# Nanobody designs against a FeoA domain protein

Target, the FeoA domain protein from Chloracidobacterium: MKRWLAALRPSSATSATPQTLADVPAGERVRVRRLLDMDGAETLRERGLCETSEVRVIADGDPLVCSVLGVRMTLNRHTAQGILVERLP

Starting nanobody binder, numbered sequentially: EVQLQASGGGFVQPGGSLRLSCAASGYNLGAYGVGWFRQAPGKEREFVSAIKSSSSSTTYYADSVKGRFTISRDNSKNTVYLQMNSLRAEDTATYYCAPGEKSGKVPPPGDYLYWGQGTQVTVSS

Predicted structure:
């Protein structure tokens, strides 16, 4: 559920909401909402990149470098595009 | 921005056939499972069919369409197809394609951001 859309107030600034991990700028943290059906998804879950996990993007681009529970992962663009995210409160 | 766009809908007589296409920009469909869903006015969106990523040929169908619909993939065109045969009035709906789960469940509402406008299929009775 995208409650944050209903809570936004009019202001002079509007920021884009990332849809996938591939869209998250370096330095930002997000919560994993869903892993799409793709090769390697179960391996990512086993390494801690699973639904509800918090992820920090260390380097954006292709490849993307992120951190989950202190463990760095390097993801190609297709993998990062298959990880749906939501903003943290 | 990632979008999947469904196309190929139209008006067709009962018993007729249509082939729907699901194409994407900025998105390699071969890397993911892809599902077809449909929504008639006043009803909730429902699962129709799904195909796993290109490393597998596994397909799934809702009971209401088994034997009549066939899902397929052409990775050279970055496109997934839904061949619909023996169409019935109850198949009338807007059809959407989206990244799907292998279980054939309708994705959570938050995933609707990847859904395009869909394509209308109308089977006249």
């Amino acid at each position: 559920m995208k409650r944050w859309l209903a809570a936004l107030r009019p202001s002079s600034a509007t920021s884009a909401t990332p849809q996938t991990l591939a869209d998250v700028p370096a330095g930002e943290r997000v919560r994993v909402r869903r892993l799409l059906d793709m090769d390697g998804a179960e391996t990512l879950r086993e390494r801690g990149l699973c639904e509800t996990s918090e992820v920090r993007v260390i380097a954006d681009g292709d490849p993307l470098v992120c951190s989950v529970l202190g463990v760095r992962m390097t993801l190609n663009r297709h993998t990062a595009q298959g990880i749906l995210v939501e903003r943290l409160p | 921005e990632v979008q999947l766009q469904a196309s190929g809908g139209g008006f067709v007589q009962p018993g007729g056939s249509l082939r729907l296409s699901c194409a994407a920009s900025g998105y390699n469909l071969g890397a993911y499972g892809v599902g077809w869903f449909r929504q008639a006015p006043g009803k909730e969106r429902e699962f129709v069919s799904a195909i796993k990523s290109s490393s597998s040929s596994t397909t799934y169908y809702a009971d209401s369409v088994k034997g009549r619909f066939t899902i397929s993939r052409d990775n050279s065109k970055n496109t997934v197809y839904l061949q619909m045969n023996s169409l019935r009035a109850e198949d009338t709906a807007t059809y959407y394609c989206a990244p799907g789960e292998k279980s054939g469940k309708v994705p959570p509402p938050g995933d609707y951001l990847y859904w395009g406008q869909g394509t209308q299929v109308t089977v006249s009775s």

All structures and binding effects here are computed, not measured.

## Asn28Phe + Lys52Arg + Lys102Val

Problem: Binder Asn28 rests against target His78, Lys52 forms a salt bridge with target Asp37, and Lys102 grazes that aspartate. What does replacing all three do?

Solution: Predicted binding is improved, making this design the current lead. In a shifted pose, Phe28 and Arg52 keep the old contacts, Val102 packs against target Asp37, and binder Gly33 and Gly100 gain backbone hydrogen bonds to it. An aromatic ring may suit the histidine, but no replacement can be credited individually.

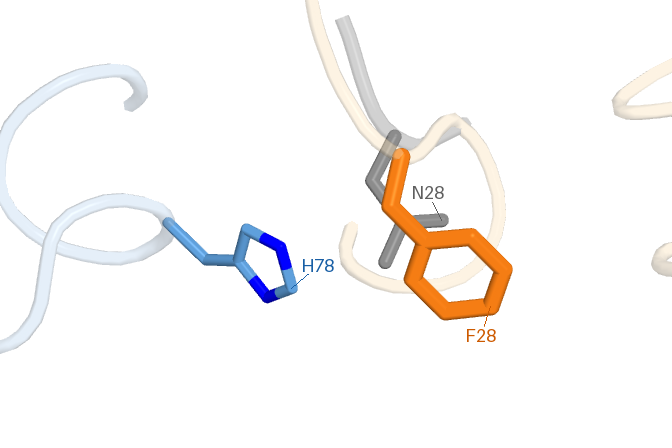
Asn28Phe by target His78, overlaid in the new pose, with the old side chain gray, the new orange and the target blue. Only one of the repeated predictions is pictured each time, with dashes for its possible hydrogen bonds; the description keeps to bonds found in a majority of the models.

## Phe28Tyr + Ser55Asn + Asp111Leu

Problem: Binder Phe28 touches target His78, Ser55 hydrogen-bonds to target Asp39, and Asp111 forms salt bridges with target Arg33 and Arg34. How do their replacements fare?

Solution: Computed binding goes down sharply, and no reliable pose emerges. Leucine cannot pair with the arginines' charges, which may contribute.

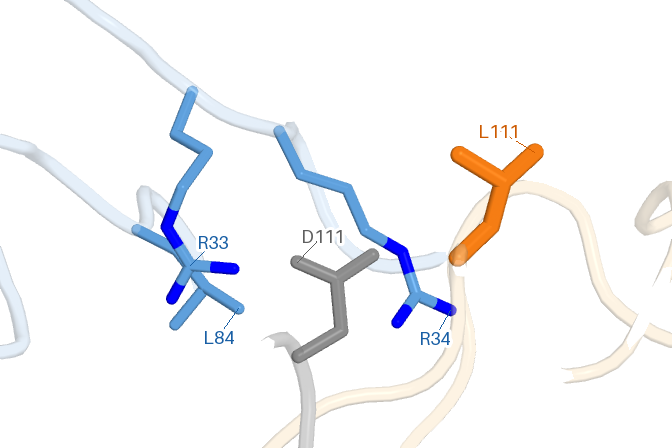
Asp111Leu on the earlier pose, near target Arg33, Arg34 and Leu84.

## Gly33Asn

Problem: The backbone of binder Gly33 hydrogen-bonds to target Asp37. What happens when it gains a side chain?

Solution: Predicted binding is greatly reduced, with no dependable pose. Glycine's small size or flexibility probably lets the two backbones meet.

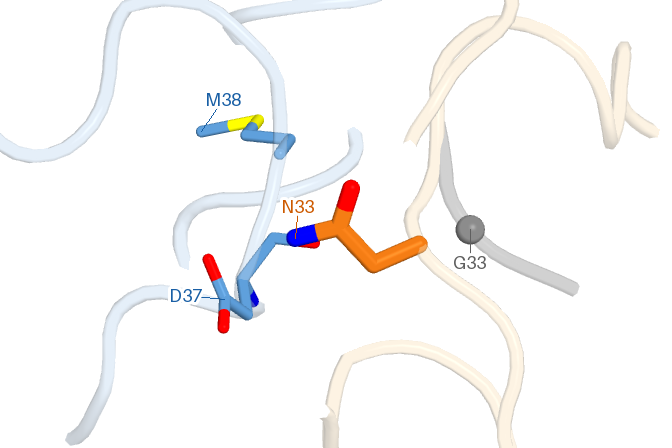
Gly33Asn beside target Asp37 and Met38.

## Phe28Arg + Arg52Asn + Asp111Leu

Problem: Binder Phe28 contacts target His78, Arg52 pairs with target Asp37, and Asp111 with target Arg33 and Arg34. What follows from rearranging the charges?

Solution: Computed binding goes far down, leaving the placement uncertain. Removing charged partners for both acidic and basic target residues is a plausible cause.

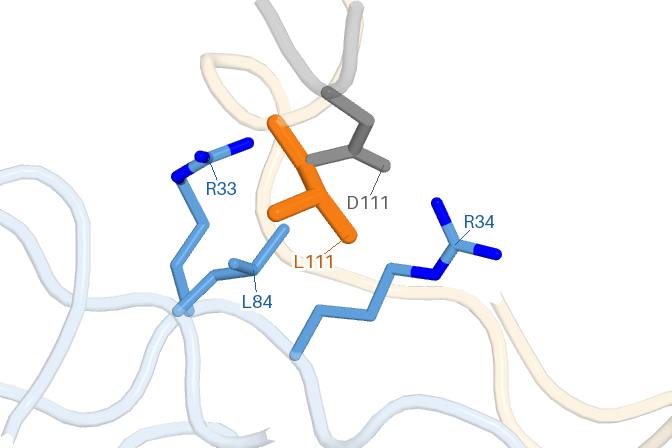
Asp111Leu on the earlier pose, with target Arg33, Arg34 and Leu84.

## Phe28Trp + Gly33Arg + Asp111Phe

Problem: Binder Phe28 meets target His78, Gly33 bonds to target Asp37, and Asp111 pairs with target Arg33 and Arg34. How do larger residues perform?

Solution: Predicted binding is much reduced, and the pose is unresolved. Losing Gly33 may be enough, as Gly33Asn suggests.

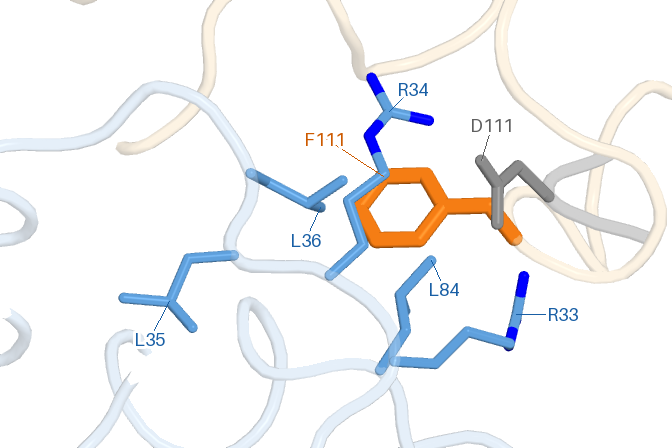
Asp111Phe on the earlier pose, near target Arg33, Arg34 and Leu84.

## Tyr27Trp

Problem: Binder Tyr27 only brushes target Gln81. What does a larger ring do?

Solution: Computed binding goes up, and this design becomes the current lead. The pose adjusts and Trp27 lies against target Leu36, probably covering more nonpolar surface.

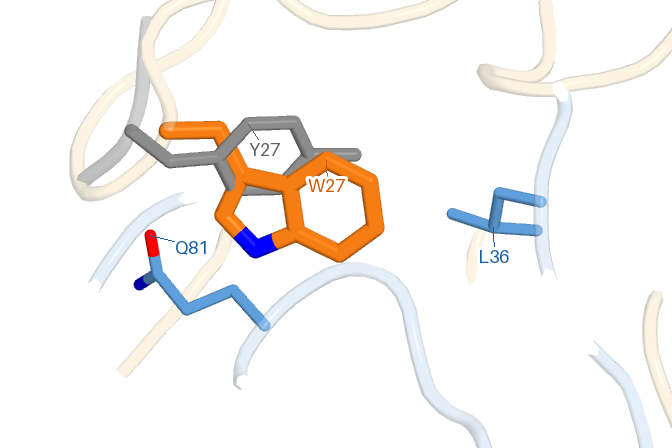
Tyr27Trp with target Leu36 and Gln81.

## Ser57Gly

Problem: Binder Ser57 has no lasting target contact. Does removing its side chain matter?

Solution: Predicted binding is essentially unchanged, so the current lead keeps serine. Glycine makes no steady contact either, which likely explains the result.

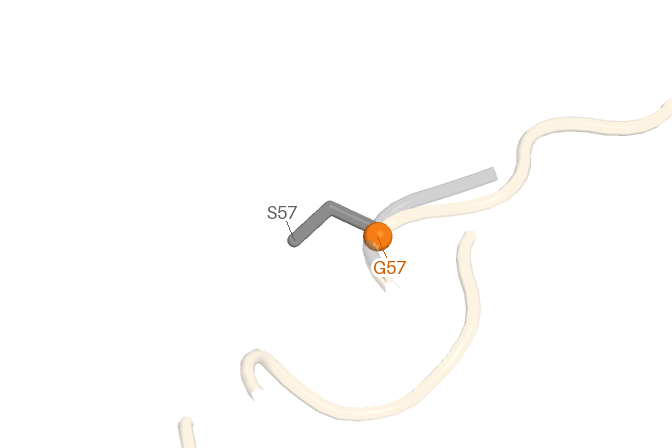
Ser57Gly, with no target residue close enough to draw.

## Trp27Tyr + Pro99Leu + Leu113His

Problem: Binder Trp27 touches target Leu36, Pro99 grazes target Arg34 and Leu36, and Leu113 has no stable contact. What comes of restoring tyrosine while changing the other two?

Solution: Predicted binding is improved, and all three replacements carry forward. The pose shifts: Tyr27 touches target Gln81 and hydrogen-bonds to its backbone, Leu99 meets target Leu36, and His113 meets target Leu84. Binder Val102 leaves target Asp37 for packing and a backbone hydrogen bond with target Leu35, while binder Asp111 loses target Arg33. Leu99 may take over tryptophan's nonpolar role, though the effects cannot be separated.

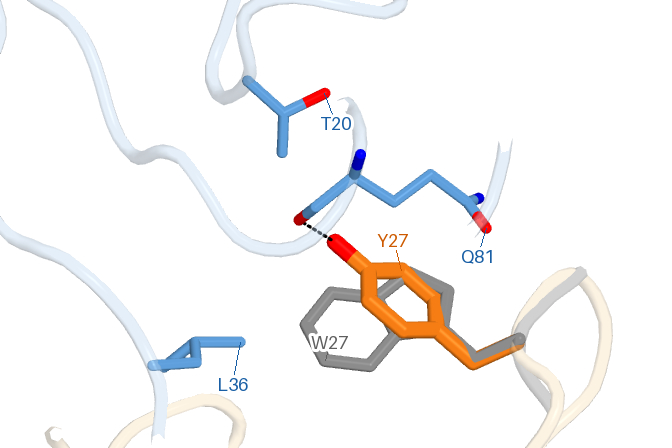
Trp27Tyr near target Thr20, Leu36 and Gln81.

## Gly33Arg + Arg52Asn + Gly100Ser

Problem: Binder Gly33 and Gly100 bond to the backbone of target Asp37, while Arg52 pairs with its charge. What if all three change?

Solution: Computed binding goes down steeply. The binder adopts a different pose in which none of the new residues holds a target contact, suggesting that the grip on target Asp37 anchors the interface.

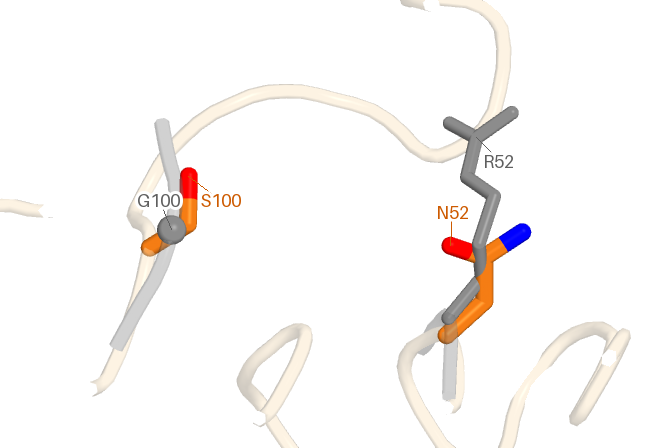
Arg52Asn + Gly100Ser, overlaid in the new pose, with no target residue close enough to draw.

## Tyr27Arg + Gly100Arg + Glu101Asp

Problem: Binder Tyr27 bonds to target Gln81, Gly100 to target Asp37, and Glu101 forms a salt bridge with target Arg34. How do two arginines and a shorter acid fare?

Solution: Predicted binding is heavily reduced, without a trustworthy pose. Arg100 might crowd the backbone pairing, and Asp101 might fall short of its partner.

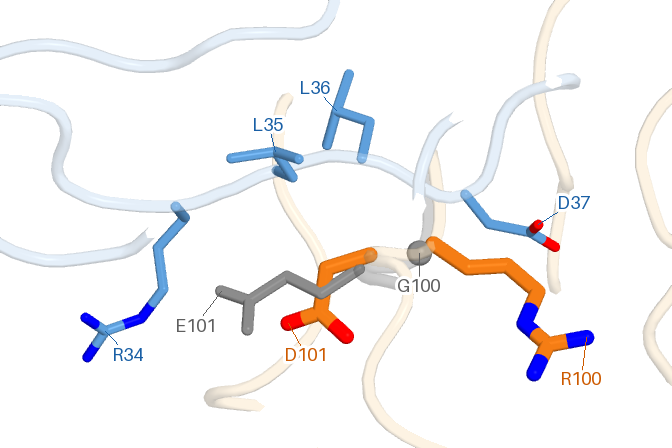
Gly100Arg + Glu101Asp on the earlier pose, along target Arg34 through Asp37.

## Tyr32Thr

Problem: Binder Tyr32 sits against target Leu36, Met38 and His78, hydrogen-bonding to the histidine's backbone. What does a smaller hydroxyl-bearing residue do?

Solution: It sends computed binding far down, and no clear pose results. Threonine is probably too short to fill the ring's space or reach that backbone.

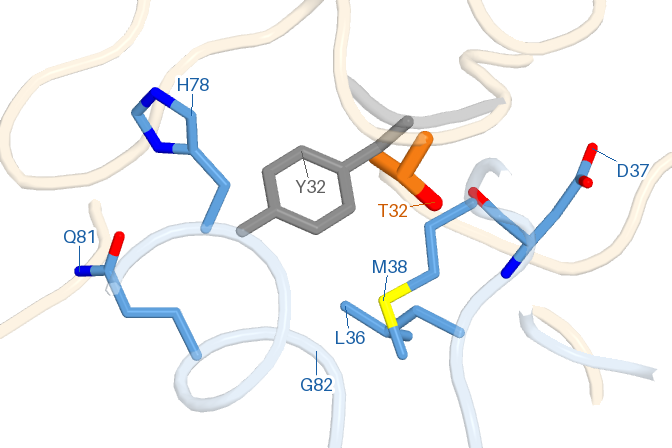
Tyr32Thr on the earlier pose, among target Leu36, Met38 and His78.

## Gly26Arg + Phe28Tyr + Tyr114Ser

Problem: Binder Gly26 bonds through its backbone to target Gln81, Phe28 touches target His78, and Tyr114 skims target Thr20, Leu36 and Leu84. What is the combined effect of replacing them?

Solution: Predicted binding is strongly reduced. In a shifted pose, Arg26 keeps the backbone bond and adds a salt bridge to target Asp23, Tyr28 still meets the histidine, and Ser114 has no steady contact. These contacts do not explain so large a loss.

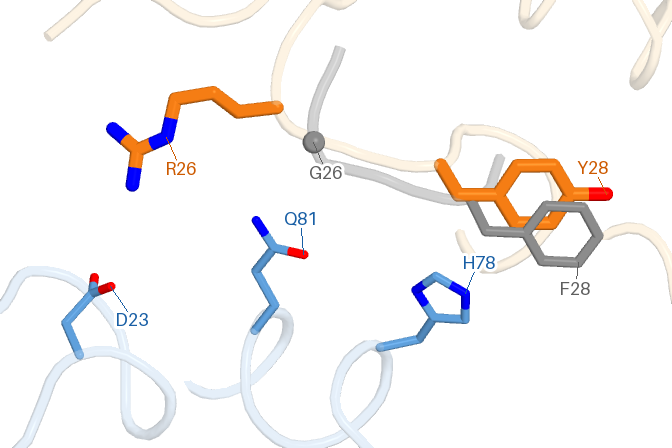
Gly26Arg + Phe28Tyr with target Asp23, His78 and Gln81.

## Ser53Thr

Problem: Binder Ser53 lies against target Met38. What difference does an added methyl group make?

Solution: Computed binding goes down a long way, with no reliable placement. Branching next to the backbone may crowd this spot or distort the loop.

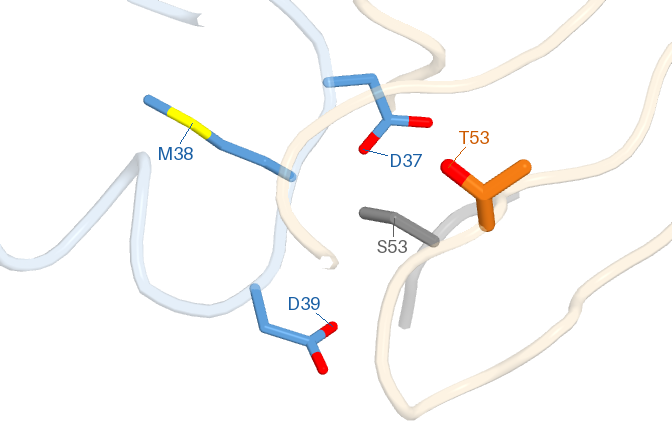
Ser53Thr on the earlier pose, beside target Asp37, Met38 and Asp39.

## Phe28Leu + Tyr32Thr + Gly100Ser

Problem: Binder Phe28 and Tyr32 contact target His78, Tyr32 also meets target Leu36 and Met38, and Gly100 bonds to target Asp37. How does this design compare?

Solution: Its predicted binding is greatly reduced and its pose uncertain. Tyr32Thr did similar damage alone, so the other replacements cannot be judged.

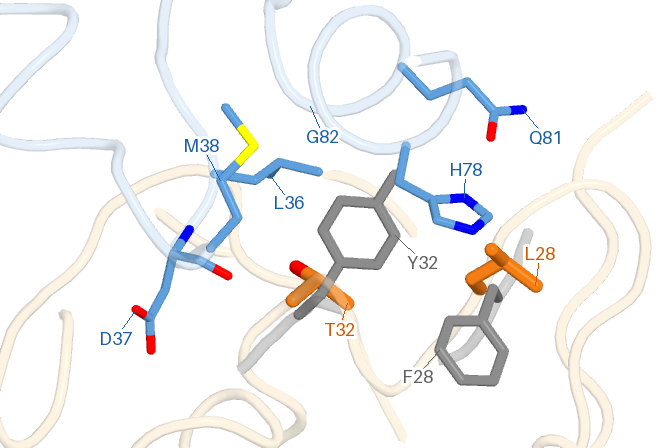
Phe28Leu + Tyr32Thr on the earlier pose, near target Leu36, Met38 and His78.

## Ser53Asn

Problem: Binder Ser53 still touches target Met38 in the current lead. What does asparagine do here?

Solution: Computed binding goes up, giving a new current lead. Asn53 retains that contact and hydrogen-bonds to target Asp37 through both backbone and side chain, while binder Ser55 gains packing against target Asp39. Asparagine branches farther out than threonine, which may let it add polar contacts without crowding.

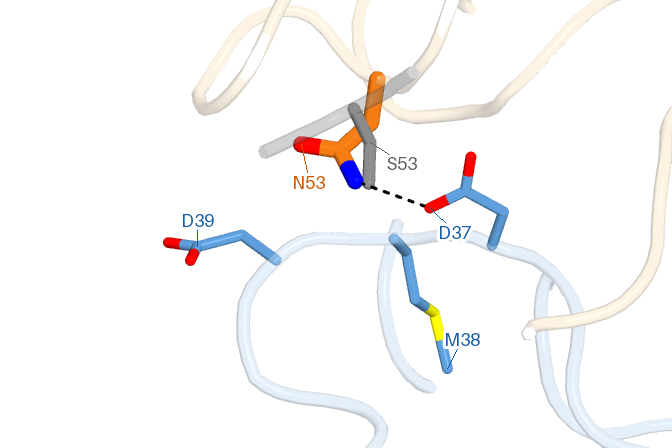
Ser53Asn beside target Asp37, Met38 and Asp39.

## Phe28Asn + Gly33Arg + Val102Arg

Problem: Binder Phe28 touches target His78, Gly33 bonds to target Asp37, and Val102 nestles against target Leu35, Ala41 and Glu42. What do polar replacements bring?

Solution: Predicted binding is sharply reduced, and no convincing pose appears. Losing Gly33 is again a likely cause, and arginine may fit valine's niche poorly.

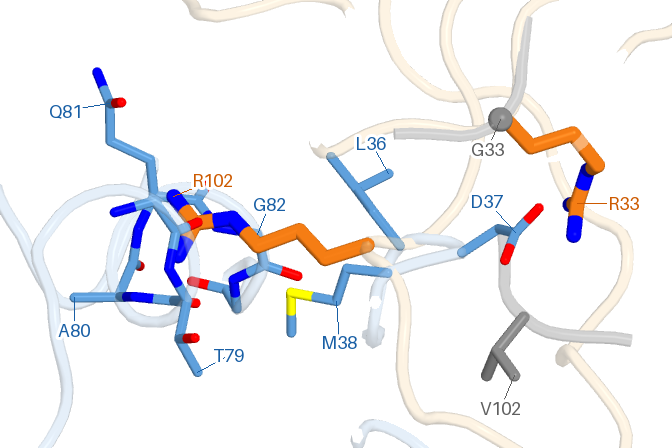
Gly33Arg + Val102Arg on the earlier pose, with target residues including Leu36, Asp37, Met38 and His78.

## The resulting design

The best design comes from the Ser53Asn step and carries Asn28Phe + Lys52Arg + Ser53Asn + Pro99Leu + Lys102Val + Leu113His. Its predicted binding is greatly improved over the start.

Final sequence: EVQLQASGGGFVQPGGSLRLSCAASGYFLGAYGVGWFRQAPGKEREFVSAIRNSSSSTTYYADSVKGRFTISRDNSKNTVYLQMNSLRAEDTATYYCALGEVSGKVPPPGDYHYWGQGTQVTVSS

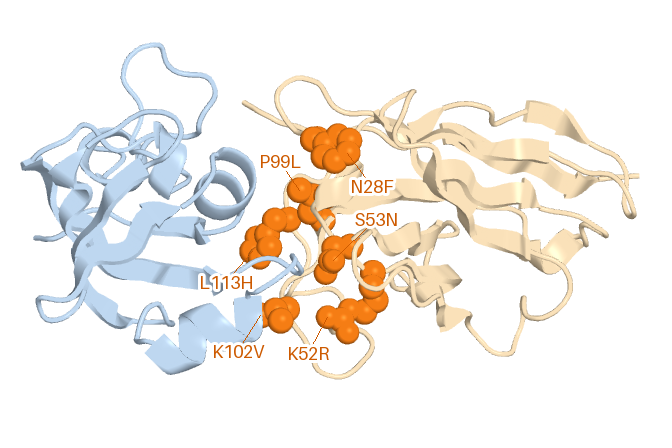
The final complex, with the target pale blue, the binder pale orange and side chains that differ from the start as orange spheres.

## What does this target want?

The predictions favor surrounding target Asp37 with backbone hydrogen bonds from binder Gly33 and Gly100, a positive charge at binder position 52 and asparagine at 53. They also favor binder Tyr32 against target Leu36, Met38 and His78.

Around this core, the favored binder has aromatic residues at 27 and 28, nonpolar Leu99 and Val102 against target Leu36 and Leu35, Glu101 paired with target Arg34, and His113 and Tyr114 against target Leu84. Most of these preferences rest on combined replacements and are less certain.

The clearest things to avoid in the binder are a side chain at 33 and threonine at 32 or 53. Designs replacing Gly100 or Asp111, or removing the charge at 52, also lose much predicted binding, though always alongside other changes.